The target is a mitochondrial import inner membrane translocase subunit from Flustrina: MDHATQFRDLMMMYNKITENCFNSCVYDMNQRKLNNSEAMCTHNCFWKHLQSNNRLMIIFSELQAKKQENSLREQEIQMQKIVASQNQSEPSPT

The starting minibinder is: PTPFEIAYEESMKKLEGAGDDPEIIKEVILEALLSLLKALLQELEEKVASSDEDSIKDRREIKFLEVRIIIMSELVGKQKAIVAN

Folding the sequences together gives this model.
Amino acid sequence: MDHATQFRDLMMMYNKITENCFNSCVYDMNQRKLNNSEAMCTHNCFWKHLQSNNRLMIIFSELQAKKQENSLREQEIQMQKIVASQNQSEPSPT
Amino acid sequence: PTPFEIAYEESMKKLEGAGDDPEIIKEVILEALLSLLKALLQELEEKVASSDEDSIKDRREIKFLEVRIIIMSELVGKQKAIVAN
């Protein structure tokens, strides 16, 4: 995965978390600036979303590692077939 | 010059000096975004302060920028910790 794709994914996550936390935490439109309750809610909301994303990233990483392991196993099987086909007759061991 | 223009010029200088380490470049870009968000908030607050009009739209925009700044500050902090390790 290249760096441009990684940064795009980060910004998409940032925008999603921003919208979710704004909608969840900002309620007092009689004030121009965030009150202390809204600011603390935003901090807690961010950490809650980050914790959820980390759990899903761990699960995703485990699934990717298993898929890569299976792919490497398939490559090894194909390599063994190639080596076996190159040895049309084997001399006696000893 | 506007707060945005000042922040943009300072950020471009830092990016030019950042070298080729992708984690340092990411830190510099996130810091630039944070600085630009703060500059945009300052400009909006100055606009609203100079106006007799205090609309719900302007209040929503100010609060939205403040939420963006809080969350970007957390991302900058996380990236700084990665670079320090």
């Amino acid at each position: 995965m290249d760096h441009a794709t990684q940064f795009r994914d980060l910004m998409m996550m940032y925008n999603k978390i921003t919208e979710n936390c704004f909608n969840s935490c900002v309620y007092d439109m009689n004030q121009r600036k965030l009150n202390n309750s809204e600011a603390m809610c935003t901090h807690n909301c961010f950490w809650k979303h980050l914790q959820s994303n980390n759990r899903l990233m761990i699960i995703f990483s485990e699934l990717q590692a298993k898929k890569q392991e299976n792919s490497l196993r398939e490559q090894e099987i194909q390599m063994q077939k190639i080596v076996a086909s190159q040895n049309q007759s084997e001399p006696s061991p000893t | 010059p506007t707060p945005f223009e000042i922040a943009y010029e300072e950020s471009m200088k830092k990016l030019e000096g950042a070298g080729d380490d992708p984690e340092i470049i990411k830190e510099v870009i996130l810091e630039a975004l944070l600085s630009l968000l703060k500059a945009l908030l300052q400009e909006l607050e100055e606009k609203v302060a100079s106006s007799d009009e205090d609309s719900i739209k302007d209040r929503r925009e100010i609060k939205f920028l403040e939420v963006r700044i809080i969350i970007m500050s957390e991302l900058v902090g996380k990236q700084k910790a990665i670079v320090a390790n």

The binder's third helix lies across a helical target surface that includes Y14, T18, F22, H43 and F46, and reaches the target loop from V26 to N35. Its second helix meets target F7, M11, R32 and K33. All structures here are computed, so every effect on binding is a prediction, not a measurement. Each step makes its changes to the incumbent, the best binder so far.

Step 1. Does the D54K, A81E variant gain or lose affinity?

Result: Neither; predicted affinity is about the same, and the incumbent stays. Binder D54, in a loop, only grazes target R32, and lysine finds no lasting partner. Position 81 is off the interface either way.

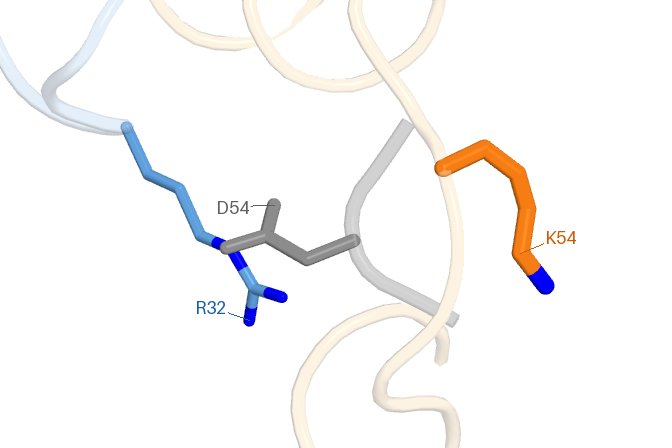
D54K beside target R32, with the old side chain gray, the new one orange and target residues blue. Here and below, any dashes link polar atoms that lie close in one sampled model; the text counts only contacts that most of the models share.

Step 2. In which direction do I29V, K63R and E74F push binding?

Result: Downward in the prediction, so they are dropped. Binder I29 touches target F7, and E74 hydrogen-bonds to target H43. K63 nestles in the target loop, bonding to the D28 and K33 backbones and forming a salt bridge with E38. Arginine may fit that niche poorly, but the variant cannot be placed reliably, and any of the three could be responsible.

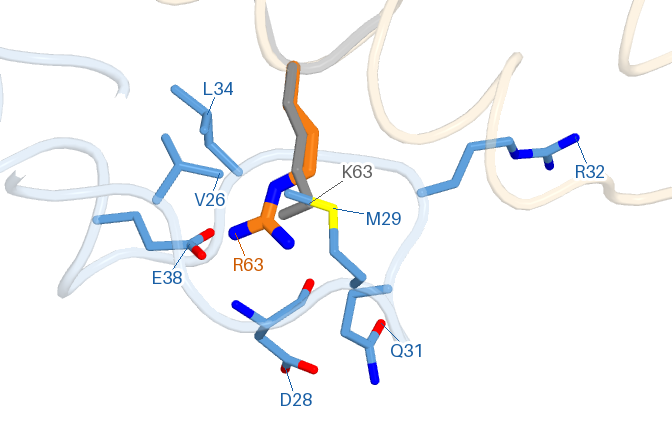
K63R overlaid on the earlier pose, near target V26, D28, M29, R32, L34 and E38.

Step 3. Does binding get worse or better with V48I, R60K and L75V?

Result: Most likely neither, by the prediction, and the incumbent stands. I48 loosens the contact with target R32, K60 trades target F22 for M29, and the smaller V75 keeps target F46 but loses Y14. These contacts appear to have some slack.

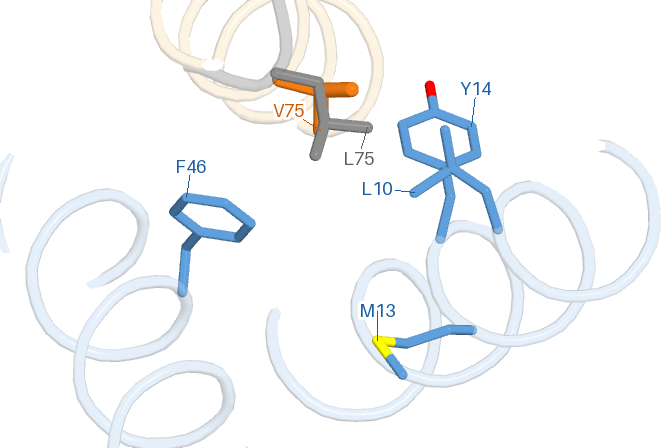
L75V with target L10, M13, Y14 and F46.

Step 4. How does binding shift, if at all, with E27Q?

Result: Predicted binding hardly shifts, and the change is left behind. This second-helix position has no lasting target contact, with or without its charge.

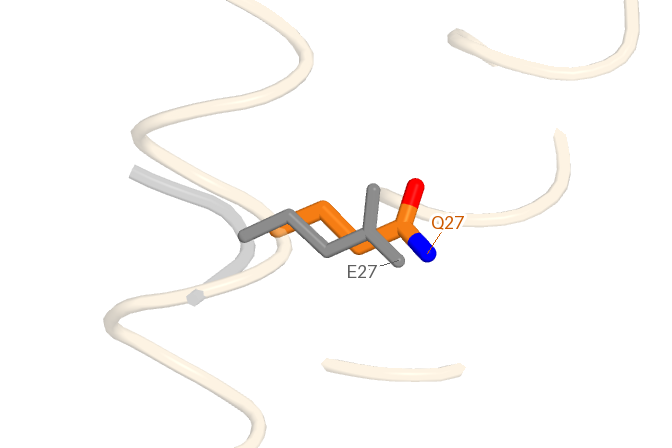
E27Q, with no target residue near enough to draw.

Step 5. Is affinity gained or lost with R60A, K63E and F64L?

Result: Predicted affinity falls sharply, and the incumbent stays. Binder R60 and F64 both rest against target F22, with F64 also covering T18. Shrinking them probably weakens that cover, while E63 would bring a negative charge toward target E38. With no dependable pose, these explanations remain inferences.

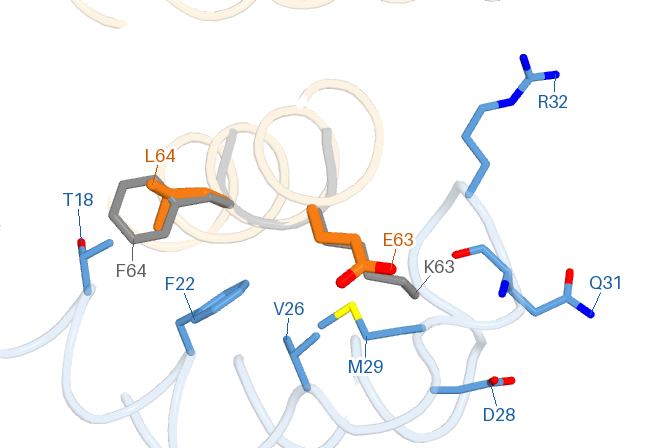
K63E and F64L overlaid on the earlier pose, near target T18, F22, V26, D28, M29 and R32.

Step 6. Which way does R68Y push binding?

Result: Downward, as modelled, so arginine stays. Binder R68 lies along target Y14 and T18, hydrogen-bonds to N15, and makes a backbone hydrogen bond with Y14. The variant's placement is uncertain, but a rigid ring plausibly cannot copy arginine's flexible reach and polar tip.

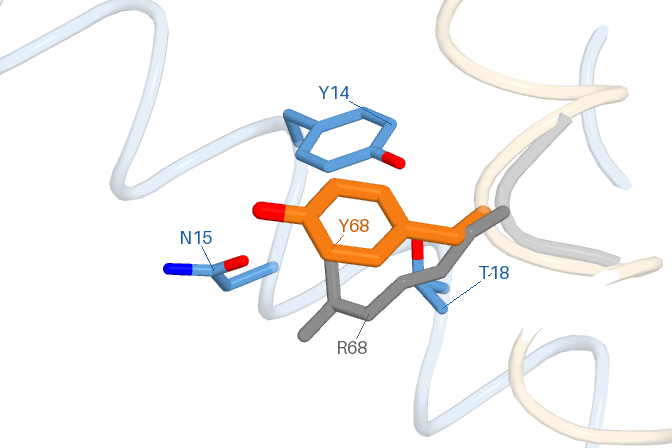
R68Y overlaid on the earlier pose, with target Y14, N15 and T18.

Step 7. Is binding worse or better with I24E, I25M and R59K?

Result: Better, most likely; the prediction makes this the new incumbent. Positions 24 and 25 stay clear of the target. K59, like arginine, bonds to the backbone of target M29 and touches R32. Binder E74 adds a hydrogen bond to target W47, but the contacts do not reveal which change helps.

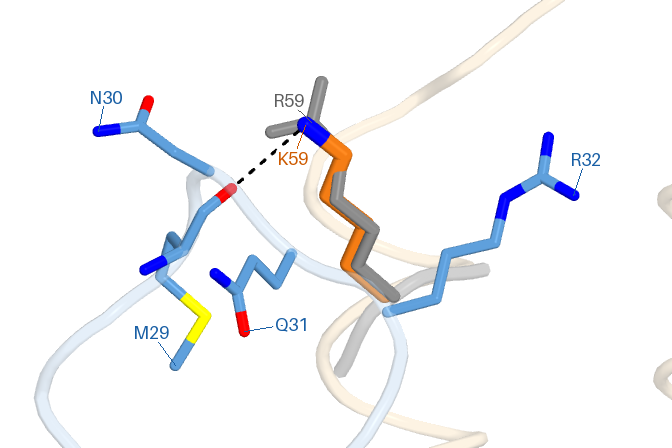
R59K with target M29, N30, Q31 and R32.

Step 8. How, if at all, do S35K, D54E and E74D shift binding?

Result: There is no real predicted shift, and none is kept. Position 35 makes no contact, while the longer E54 forms a salt bridge with target R32. The shorter D74 holds target H43 and F46 but releases W47, and binder L33 and K78 lose target F7 and W47 respectively. Gains and losses may cancel.

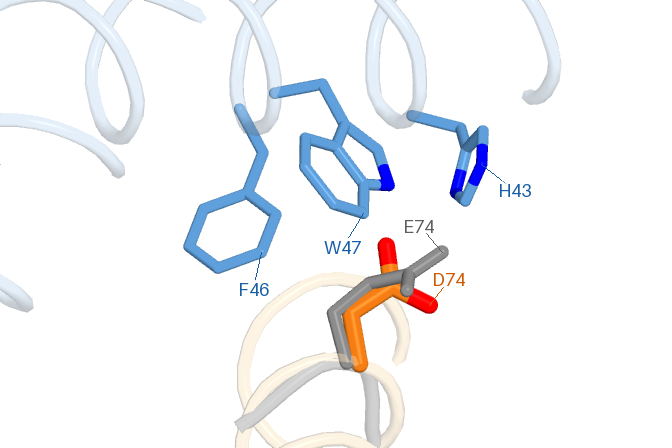
E74D with target H43, F46 and W47.

Step 9. Does the L30M, E66K variant gain or lose affinity?

Result: It is predicted to lose affinity and is set aside. M30 meets target L10 in place of F7. K66 still touches target L34, but gives up glutamate's bond to that backbone and its contact with K33. Binder E45 also loses its salt bridge to target K33. A positive charge beside that lysine may be unfavorable, though L30M could contribute.

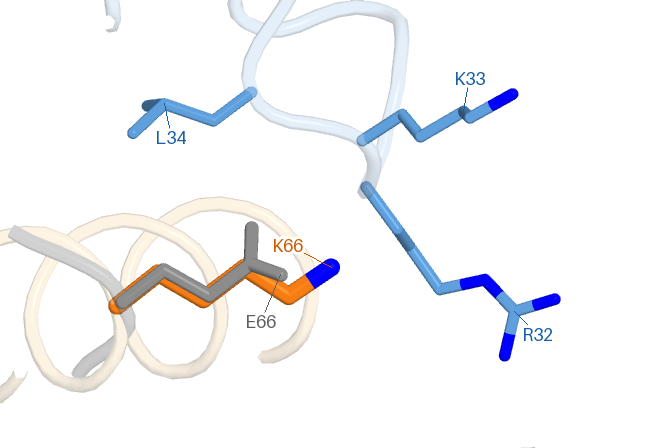
E66K with target R32, K33 and L34, the old binder overlaid on the new pose.

Step 10. In which direction do E74D and A81E push binding?

Result: Upward in the prediction, and both join the incumbent. D74 again keeps its hydrogen bond to target H43 and its contact with F46 while leaving W47. E81 has no steady partner. Each appeared earlier in a neutral combination, and the contacts do not explain this gain.

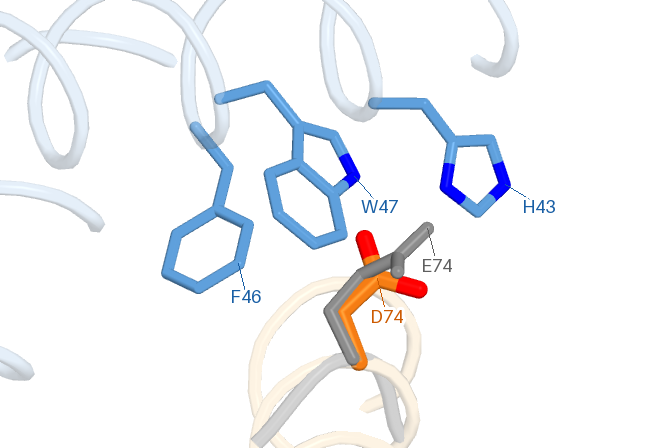
E74D beside target H43, F46 and W47.

Step 11. Does binding get worse or better with E66D and M72I?

Result: Worse, the model suggests, so neither is kept. Aspartate preserves the charge at 66, yet loses target K33 and the L34 backbone bond, suggesting that length matters. I72 still touches target Y14, although its branching could also cost something. Binder K78 slips off target L50.

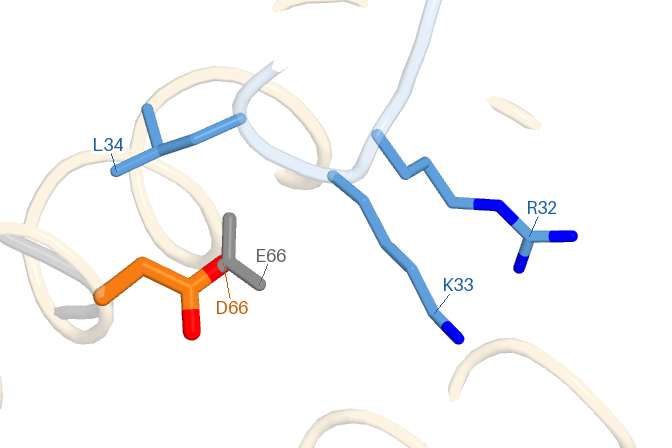
E66D with target R32, K33 and L34.

Step 12. How does binding shift with E53R, D54N and I71L?

Result: It shifts downward in the prediction, and the incumbent holds. In this incumbent, binder D54 forms a salt bridge with target R32, which neutral asparagine cannot make, and R53 loses a faint contact there. L71 touches the same target residues as isoleucine: Y14, I17, T18, T42 and F46. Either the lost charge pairing or a subtler misfit could matter.

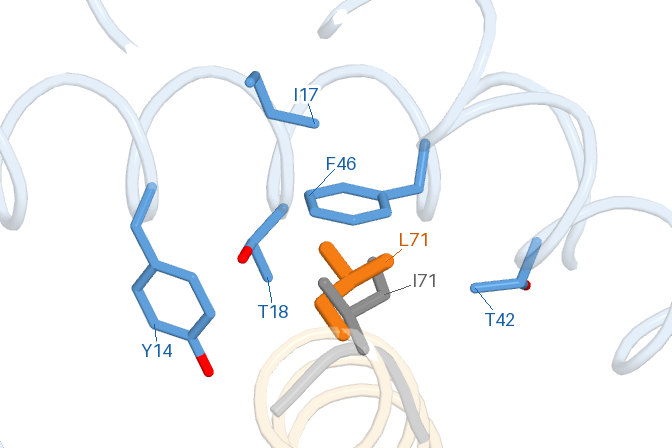
I71L with target Y14, I17, T18, T42 and F46, the old binder overlaid on the new pose.

Step 13. Does D20S gain or lose affinity?

Result: Neither; computed affinity is essentially conserved, and D20 remains. Neither side chain engages the target from this binder loop.

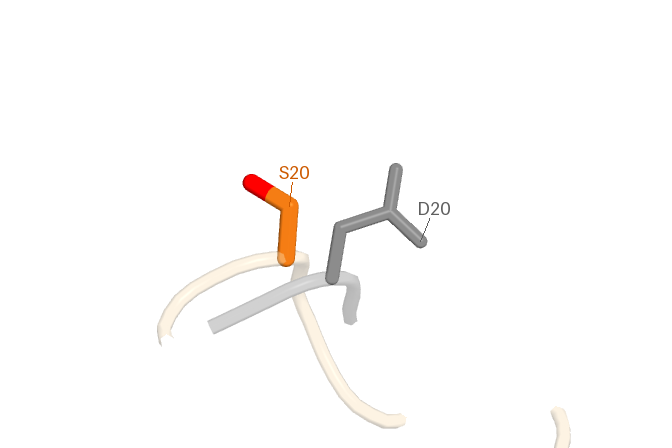
D20S, with no target residue within drawing range.

Step 14. Which way does K78V push binding?

Result: Upward, as computed, giving a new incumbent. Lysine touches target L50, whereas valine meets both L50 and W47. Binder L75 also gains target L10. A compact nonpolar side chain probably suits this hydrophobic patch better than a long charged one, and here the change is tested alone.

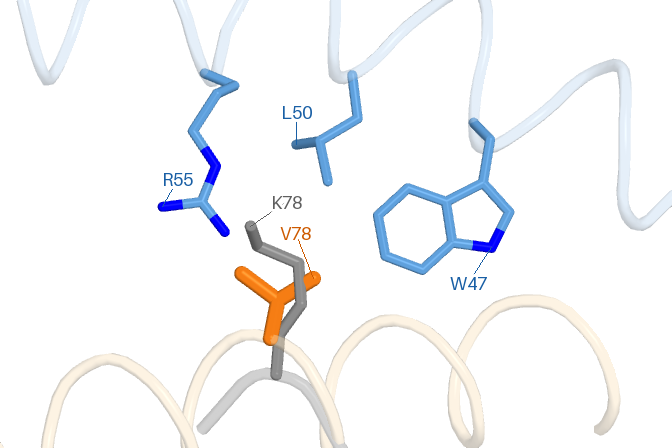
K78V with target W47, L50 and R55.

Step 15. Is binding worse or better with E53Q, E66D and D74T?

Result: Worse, by the prediction, and all are discarded. Position 53 makes no steady contact. D66 again loses target K33 and the L34 backbone bond, while T74 reaches target W47 but forfeits the hydrogen bond to H43. Binder L30, L33 and I71 also shed contacts. The two lost bonds are plausible causes, though neither is isolated.

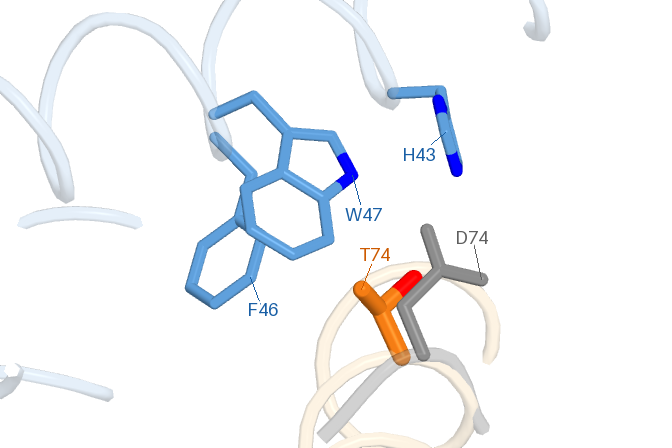
D74T with target H43, F46 and W47, the old binder overlaid on the new pose.

Step 16. Does V76I shift binding at all?

Result: Not appreciably, as modelled, so valine stays. Although it lies on the third helix, position 76 has no steady target contact with either side chain.

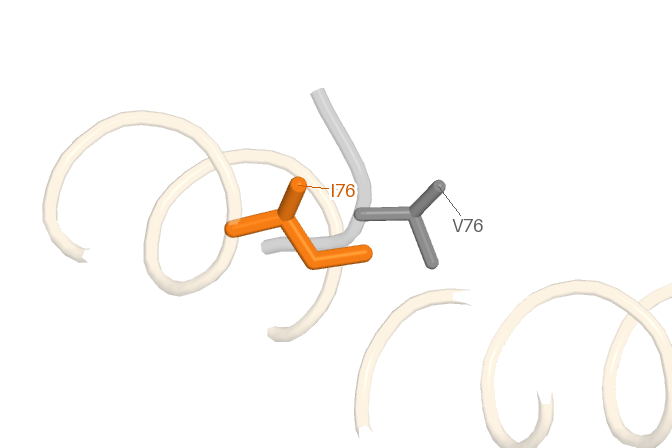
V76I, with no target residue close enough to show.

Step 17. Does M72Y gain or lose affinity?

Result: It loses a great deal of predicted affinity and is rejected. Tyrosine keeps methionine's contact with target Y14 and adds M11. However, binder R68 loses both its packing and its backbone bond with Y14, and binder L30 leaves target L10. The bulky ring seems to disrupt its neighbors' fit.

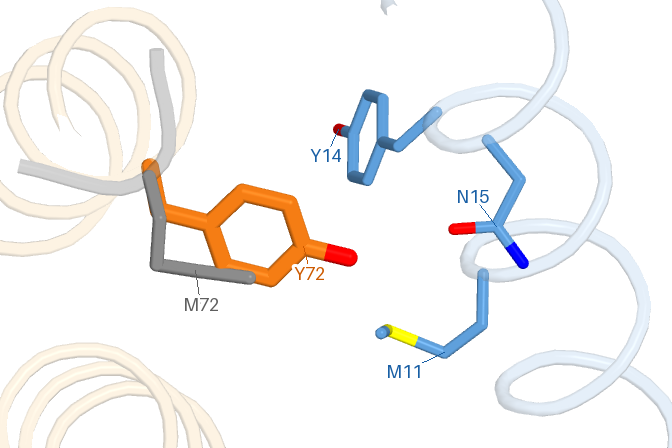
M72Y with target M11, Y14 and N15.

The best design comes from step 14 and carries I24E, I25M, R59K, E74D, K78V and A81E. It is predicted to bind far better than the start, with a confidently modelled interface: PTPFEIAYEESMKKLEGAGDDPEEMKEVILEALLSLLKALLQELEEKVASSDEDSIKDKREIKFLEVRIIIMSDLVGVQKEIVAN

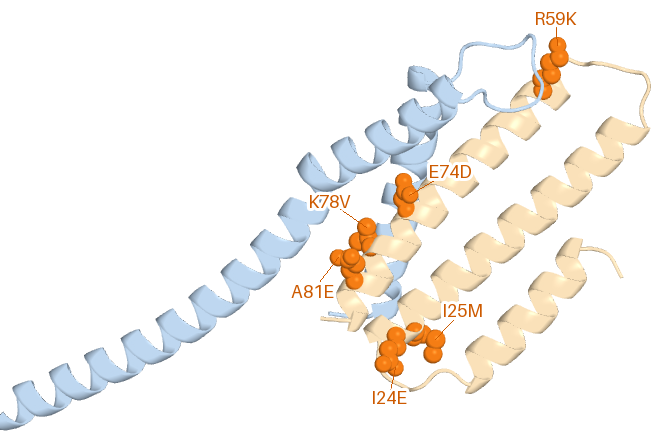
The final complex, with the target pale blue, the binder pale orange and the changed side chains as orange spheres.

The predictions favor a third helix that lays nonpolar side chains at 64, 67, 70, 71 and 75 across the target's helices, supported by I29, L30 and L33 against target F7, L10 and M11. The clearest single-change evidence favors compact valine at 78 against target W47 and L50, and arginine at 68 with methionine at 72 around target Y14.

At the target loop, they favor lysine at 63 for the backbone and target E38, full-length glutamate at 66 for target K33 and L34, and acids at 45 and 54 facing target K33 and R32. An acid at 74 keeps the bond to target H43. These preferences are less certain, because they rest on modelled contacts and combined changes.

The predictions argue against tyrosine at 68 or 72 and, more tentatively, against replacing K63, shrinking F64, or shortening or reversing the charge of E66. Changes at 20, 27 and 76, off the interface, make little predicted difference.